# Fitting a nanobody to a helical face of a nucleotidyltransferase domain

A protein surface that mixes exposed hydrocarbon with acidic groups makes two demands of a binder: the nonpolar side chains must be covered, and the neighbouring carboxylates must keep their water or find new polar partners. The site studied here, on a polymerase beta nucleotidyltransferase domain-containing protein from Catenovulum, was a largely helical face of this kind.

Target sequence: MTQQTIQKIIQLASNNQEIEIVWLYGSRARNTARQHSDYDIAIAYKTFYSEKIKSTERIQEQQLNWQDELGYDIKLSLIDINQVPIYLAFSVIAEGKVIHSANEYRLIKEEQRIMNQYEFANKSAG

Starting nanobody: QVQLVESGGGLVQVGGSLRLSCVVSGSDFSSALVGWYRQAPGKRREMVADIFPSGSTKYAGSVKGRFTISRDNAKKTSYLQMNNVKPEDTGVYYCRLLLRGTYWGQGTQVTVSS

This is the structural model for those sequences.
């Protein structure tokens, strides 16, 4: 059941102090999901790594661990909101739902960063 | 508690004009990104226009040059001026507020008739 899966995701996020914000986005946030649609999840982590490979490994490990906890009949897709193209990050905040927040200040900062980068990209593309 | 109330929808003839309003309460409106979206029957909801806190705007290609988004921070209101409307503009128009999460209004119906 979609609500049970989301509650489990919130619980998993709450048990990890490195996770500051979790968004649900995509078809499930828009209420257009089919039964087997992915759970599209974006994460804002507390710690920033200077090496991109470390950030990539973190989200990949997170996805494997959460997939095991949720079971194999749930299709999970995790992204690090700080490591995706700005158009995807903007769609997450503009149309997605915040399902977990451990730091309201960080939520404001991420929204402002993404909004500003999107605004700049829009002007540059003309 | 954040509330968004759209108004101004209705029936409009092809080539005509209509002005939608979105009144926001319970938020710091001046800091928010405000947008208008629309949904035609059987289609997914799509972006129509955004207006940033700076006053900058972005439009969907299908409405550029015909629609104008604006905001009045003193009245906590966003407007969507729809000019030279086409049948393709028919749908439910939603106001969206982005500030510490995303909030949607209930929608207002716009029907373009020939």
């Amino acid at each position: 059941m979609t609500q049970q899966t989301i509650q489990k995701i919130i619980q998993l996020a709450s048990n990890n102090q490195e996770i500051e914000i979790v968004w649900l986005y995509g078809s499930r946030a828009r209420n257009t999901a089919r039964q087997h649609s992915d759970y599209d999840i974006a994460i804002a982590y507390k710690t920033f790594y200077s090496e991109k490979i470390k950030s990539t490994e973190r989200i990949q490990e997170q996805q494997l661990n959460w997939q095991d906890e949720l079971g194999y009949d749930i299709k999970l897709s995790l992204i690090d909101i700080n490591q995706v193209p700005i158009y995807l990050a903007f769609s997450v905040i503009a149309e997605g739902k915040v399902i977990h927040s451990a730091n309201e200040y960080r939520l404001i900062k991420e929204e402002q960063r993404i909004m500003n980068q999107y605004e700049f990209a829009n002007k540059s593309a003309g | 508690q954040v509330q968004l109330v759209e108004s101004g929808g209705g029936l409009v003839q092809v080539g005509g004009s209509l002005r939608l309003s979105c009144v926001v309460s319970g938020s710091d409106f001046s800091s928010a990104l405000v947008g208008w979206y629309r949904q035609a029957p059987g289609k997914r909801r799509e972006m129509v226009a955004d207006i940033f806190p700076s006053g900058s705007t972005k439009y969907a290609g299908s409405v550029k040059g015909r629609f104008t988004i604006s905001r009045d921070n003193a009245k906590k209101t966003s407007y969507l001026q729809m000019n030279n409307v086409k049948p393709e503009d028919t749908g439910v128009y939603y106001c969206r507020l982005l500030l510490r999460g995303t909030y949607w209004g209930q929608g207002t119906q716009v029907t373009v008739s020939s």

Residues were numbered sequentially along each chain, without an antibody numbering scheme. In the starting model, the binder's CDR1 and CDR2 loops met target F90 and the helical stretch from M115 to K123, while CDR3 lay against target I93, A94, I108 and E111. Every structure and binding outcome was computed, and none came from experiment. In each round, a script made one swap in the baseline, the best design up to that point.

## 1. S56→K

The first swap put lysine in place of CDR2 residue S56, which hydrogen-bonded to target E119 and K123 and rested against E119. The variant was far inferior by the score and was dropped. It could not be placed reliably on the target. Lysine may have been too long for the serine's close polar contacts, and may also have been repelled by K123.

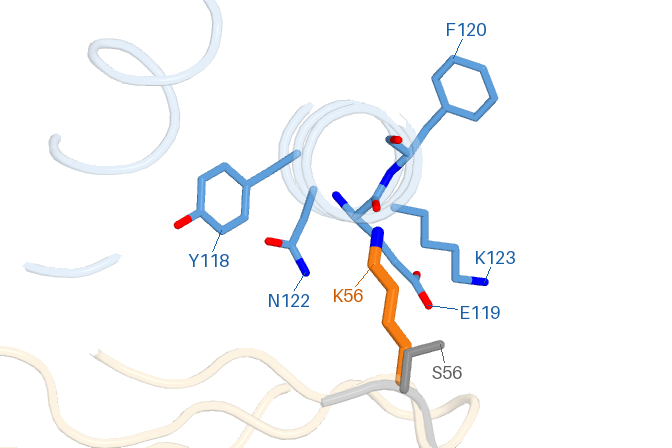
S56→K overlaid on the earlier pose, with the old side chain in gray, the new one in orange, and target Y118, E119, F120, N122 and K123 in blue. These views use one predicted model apiece and draw its polar contacts as dashes; some don't hold up in repeat predictions, and the text doesn't count them.

## 2. G101→P

In CDR3, G101 made a backbone hydrogen bond to target E111. Replacing it with proline was predicted to destabilize the complex severely, so glycine stayed. No dependable binding geometry emerged. The loop probably needed glycine's small size or flexibility, and proline also lacks the amide hydrogen that a backbone donates to a carboxylate.

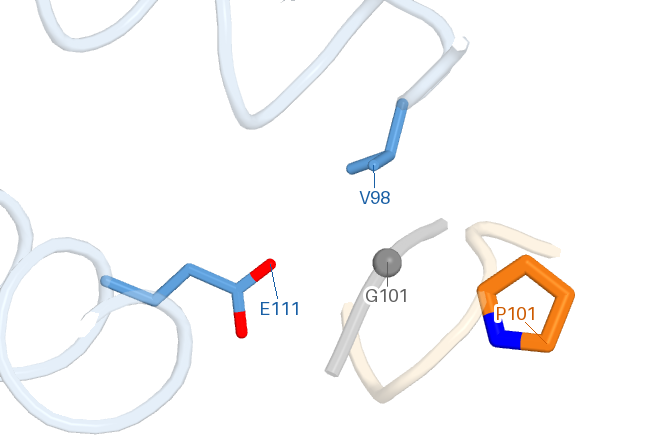
G101→P beside target V98 and E111.

## 3. L33→F

Phenylalanine was tried at L33, the CDR1 residue lying against target F90 and M115. The modelled interaction became much weaker, and the swap was discarded. The binder's position was left uncertain. Both side chains are hydrophobic, which suggested that the difficulty lay in accommodating a broad, rigid ring.

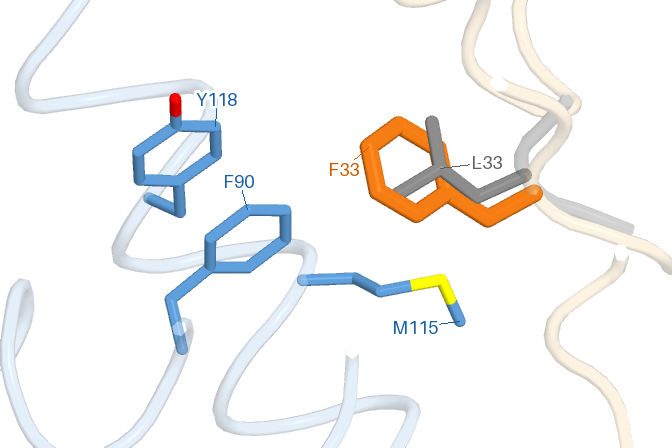
L33→F with target F90, M115 and Y118.

## 4. F52→R

The ring of F52 in CDR2, which covered target M115, Y118 and E119, was exchanged for arginine. This was expected to reduce affinity sharply, and the starting design remained the baseline. The model gave no trustworthy arrangement of the two chains. Any attraction to E119 presumably could not repay the loss of an aromatic surface against methionine and tyrosine.

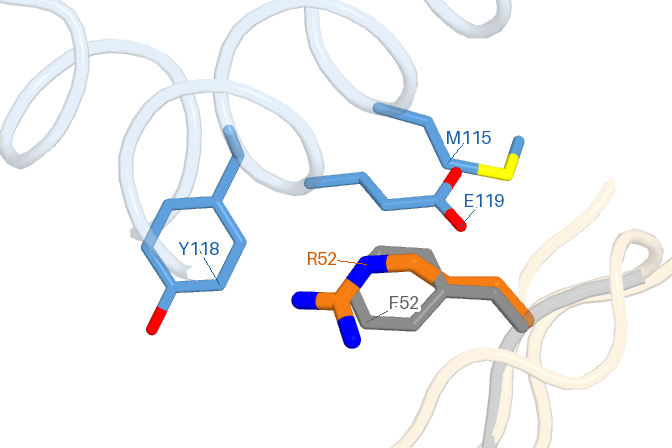
F52→R overlaid on the earlier pose, near target M115, Y118 and E119.

## 5. L99→Y

Tyrosine replaced L99, a CDR3 residue that only grazed target E111. The variant was superior by the score and became the baseline. Y99 made glancing contact with target I108 as well as E111. Its larger ring may have covered the edge of the site more fully, although such light contacts did not clearly explain the gain.

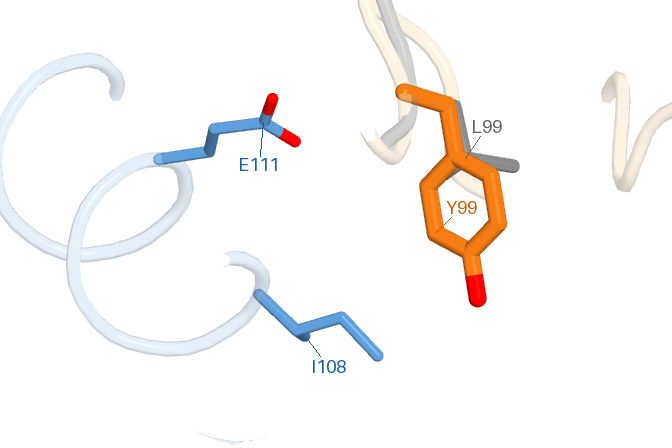
L99→Y next to target I108 and E111.

## 6. L98→I

The neighbouring L98, nestled against target I93 and E111, was changed to its isomer isoleucine. The swap was predicted to stabilize the complex and was carried forward with Y99. I98 kept the same partners, while binder Y99 settled onto target I108 and framework R45 gained a salt bridge to target E95. Moving the side-chain branch closer to the backbone may have adjusted how the loop, and with it the framework, sat on the target.

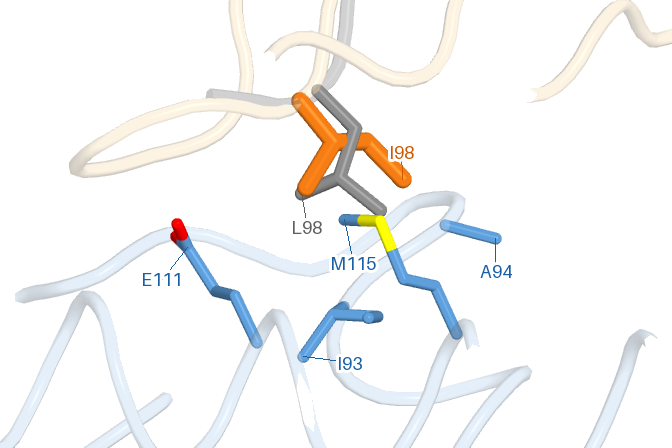
L98→I among target I93, A94, E111 and M115.

## 7. P53→M

This round substituted methionine for P53, which leaned on target M115 from CDR2. By the score, the result was far inferior to the baseline, and proline was retained. No reliable contacts could be assigned. Proline restricts its own backbone, so a flexible replacement may have loosened the turn that presented binder F52 and S54 to the helix.

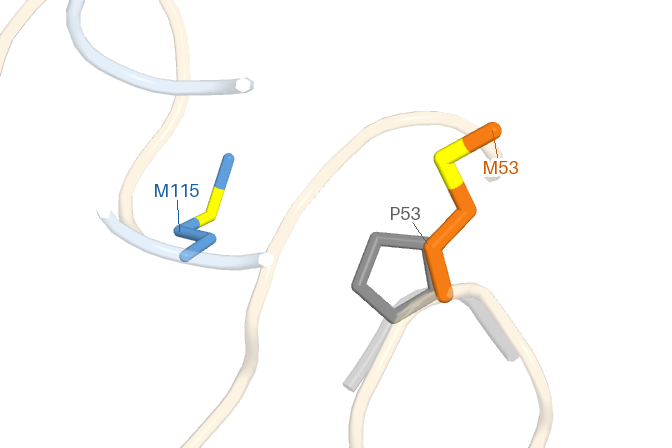
P53→M opposite target M115.

## 8. G101→K

Binder G101, with its backbone hydrogen bond to target E111, was next replaced by lysine. A large reduction in affinity was expected, and the baseline stood. The prediction did not settle on a credible complex. Lysine retains an amide hydrogen and complements glutamate in charge, so this result and that for proline together pointed to a need for glycine's compactness or unusual backbone angles.

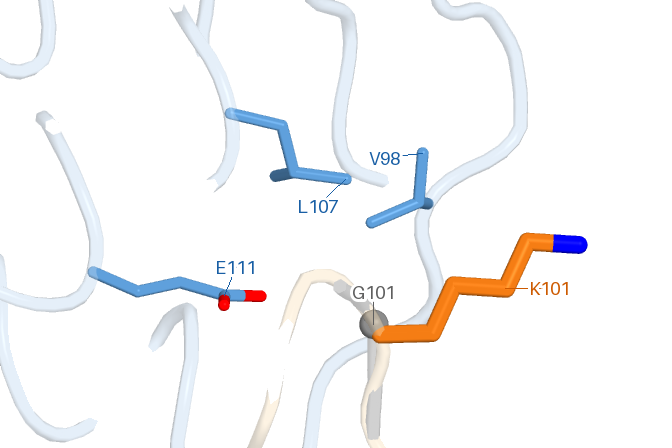
G101→K overlaid on the earlier pose, with target V98, L107 and E111.

## 9. F52→P

Proline was placed at binder position 52, where phenylalanine spanned target M115, Y118 and E119. The swap greatly weakened the modelled interaction and was rejected. How this variant would dock was unresolved. Although nonpolar, proline probably reached too little of the helix surface, and it may have distorted the loop as well.

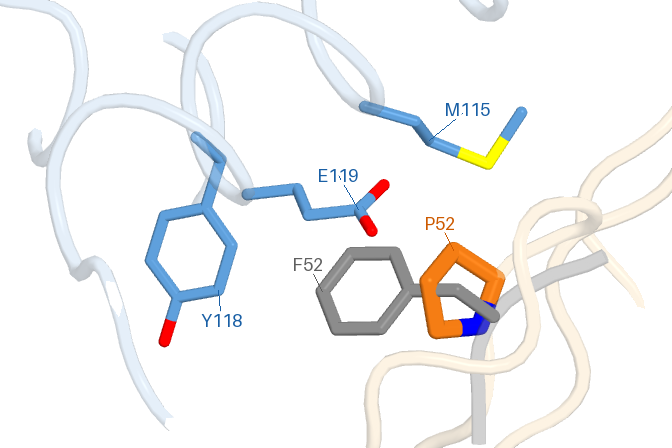
F52→P facing target M115, Y118 and E119.

## 10. I98→K

The binder's I98, in contact with target I93 and E111, was swapped for lysine. The change was predicted to be strongly destabilizing, so isoleucine was kept. The model offered no convincing bound state. Since both leucine and isoleucine had been accommodated, the position seemed to need hydrophobic packing, with a partly buried charge costly even beside a glutamate.

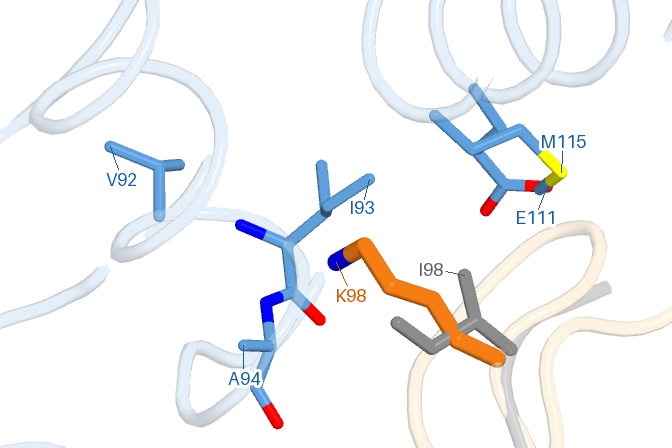
I98→K overlaid on the earlier pose, among target V92, I93, A94, E111 and M115.

## 11. K58→N

In CDR2, K58 lay along target Y118 and N122 and hydrogen-bonded to the latter. Shortening it to asparagine was expected to enhance affinity, and N58 joined I98 and Y99 in the baseline. The new amide hydrogen-bonded to Y118 and no longer engaged N122. A short, neutral side chain may have been cheaper to immobilize and desolvate than lysine, outweighing the lost contacts.

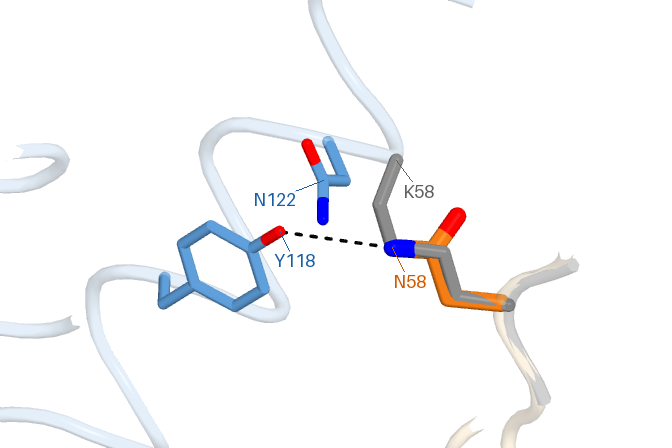
K58→N alongside target Y118 and N122.

## 12. T102→G

Glycine replaced T102, a CDR3 residue hydrogen-bonded to the backbone of target I93. The modelled interaction grew weaker, and threonine stayed. G102 had no persistent partner. The contacts of binder R45 and W104 with target E95 also disappeared, as did the packing of binder S56 against target E119.

In exchange, binder Y37 and R96 hydrogen-bonded to the target backbone at A94 and G96, respectively, and binder F52 reached target F90. The threonine's bond appeared to have held the binder in a more favorable position than these new contacts could.

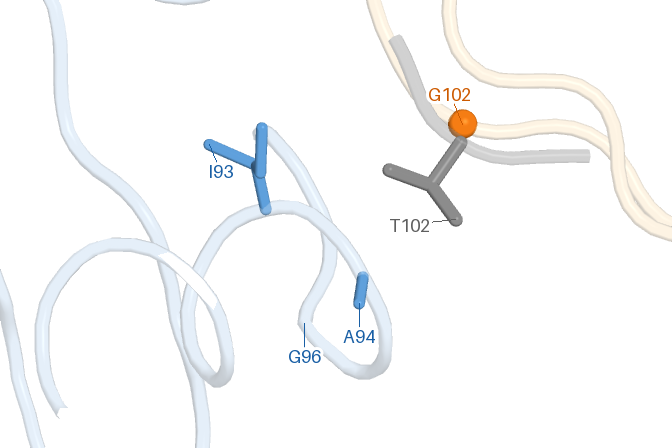
T102→G near target I93, A94 and G96.

## 13. L33→M

Binder L33, seated against target F90 and M115, was changed to methionine. The two designs were about level by the score, and the baseline kept leucine. M33 preserved both contacts and added target Y118. A flexible chain apparently fitted where phenylalanine's ring had not, though the cost of ordering it may have cancelled the benefit of its reach.

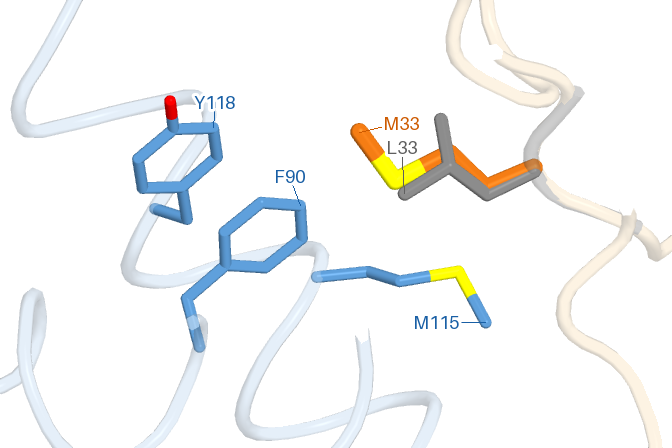
L33→M with target F90, M115 and Y118.

## 14. T102→I

Isoleucine, which branches like threonine but has no hydroxyl, was tried at binder T102, the hydrogen-bond partner of the target I93 backbone. It was predicted to destabilize the complex greatly and was not adopted. I102 lost that bond and lay against target I93, A94, E95 and G96. Binder F52 and I98 gained contacts with target F90 and A94, respectively, but binder Y37 and R45 lost their hold on target E95, and binder S56 no longer rested on target E119. As with glycine, the missing hydroxyl was a likely cause, perhaps compounded by bulky hydrocarbon covering polar backbone groups.

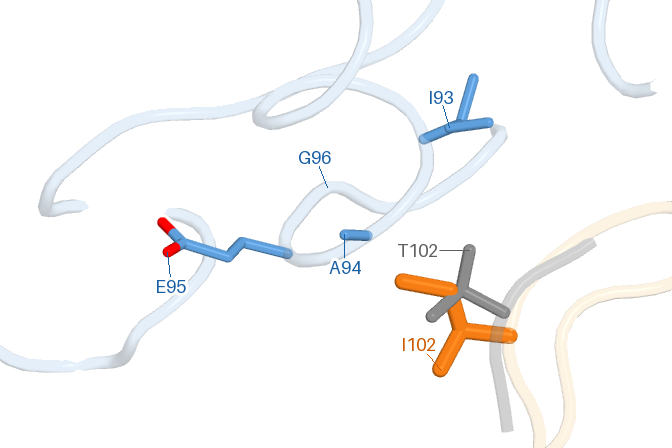
T102→I against target I93, A94, E95 and G96.

## 15. S54→K

CDR2 residue S54, hydrogen-bonded to target E119, was exchanged for lysine. Expected affinity was essentially unchanged, and serine remained in the baseline. K54 formed no lasting contact, and binder S56 lost its packing against E119. The serine's bond thus seemed dispensable, possibly because lysine could remain in solvent while feeling some attraction to the acidic surface.

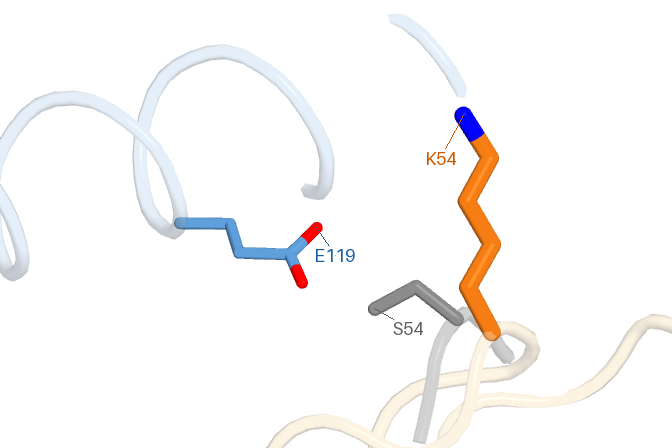
S54→K near target E119.

## 16. F52→D

Aspartate took the place of binder F52 over target M115, Y118 and E119. The variant was far inferior by the score and was set aside. Its orientation on the target could not be established. Like arginine and proline, aspartate removed the aromatic surface, the probable common cause, and its charge may also have repelled E119.

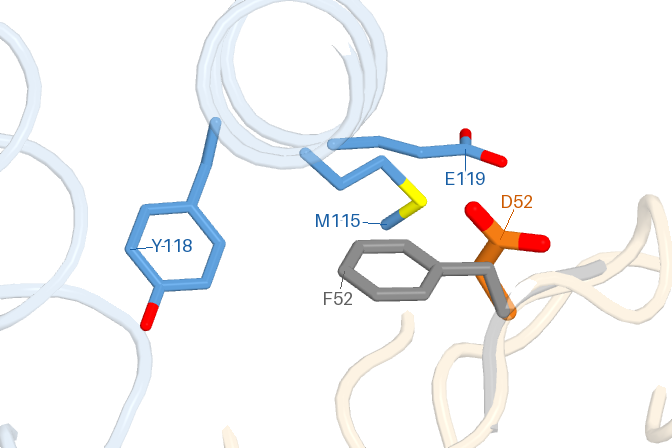
F52→D overlaid on the earlier pose, with target M115, Y118 and E119.

## The resulting design and the demands of the site

The best design overall was that of round 11, combining L99→Y, L98→I and K58→N. It was far superior to the starting nanobody by the score, and its interface was predicted with confidence.

Final sequence: QVQLVESGGGLVQVGGSLRLSCVVSGSDFSSALVGWYRQAPGKRREMVADIFPSGSTNYAGSVKGRFTISRDNAKKTSYLQMNNVKPEDTGVYYCRLIYRGTYWGQGTQVTVSS

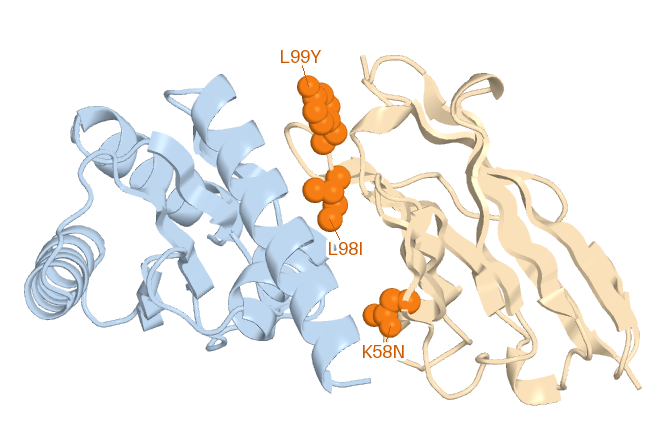
The whole final complex, with the target in pale blue, the binder in pale orange and the side chains that differ from the start as orange spheres.

The predictions favored a closely fitted nonpolar cover for target F90, M115 and Y118, supplied by the binder's aromatic F52, P53, and leucine or methionine at position 33. Around it they favored compact polar residues, with S56 bonding to target E119 and N58 to target Y118, while position 54 tolerated lysine. In CDR3, the preferred residues were isoleucine at 98 against target I93, tyrosine at 99 against target I108, glycine at 101 for the backbone bond to target E111, and threonine at 102 for the bond to the I93 backbone. Salt bridges from binder R45 to target E95 and from binder R100 to target E104 supplemented the final model, although neither arginine was varied.

The predictions argued against a rigid ring at binder position 33, against giving up F52, P53, G101 or the hydroxyl of T102, and against lysine at 56 or 98. Despite the many glutamates on this face, no added positive charge improved the modelled interaction, and every predicted gain came from a neutral side chain.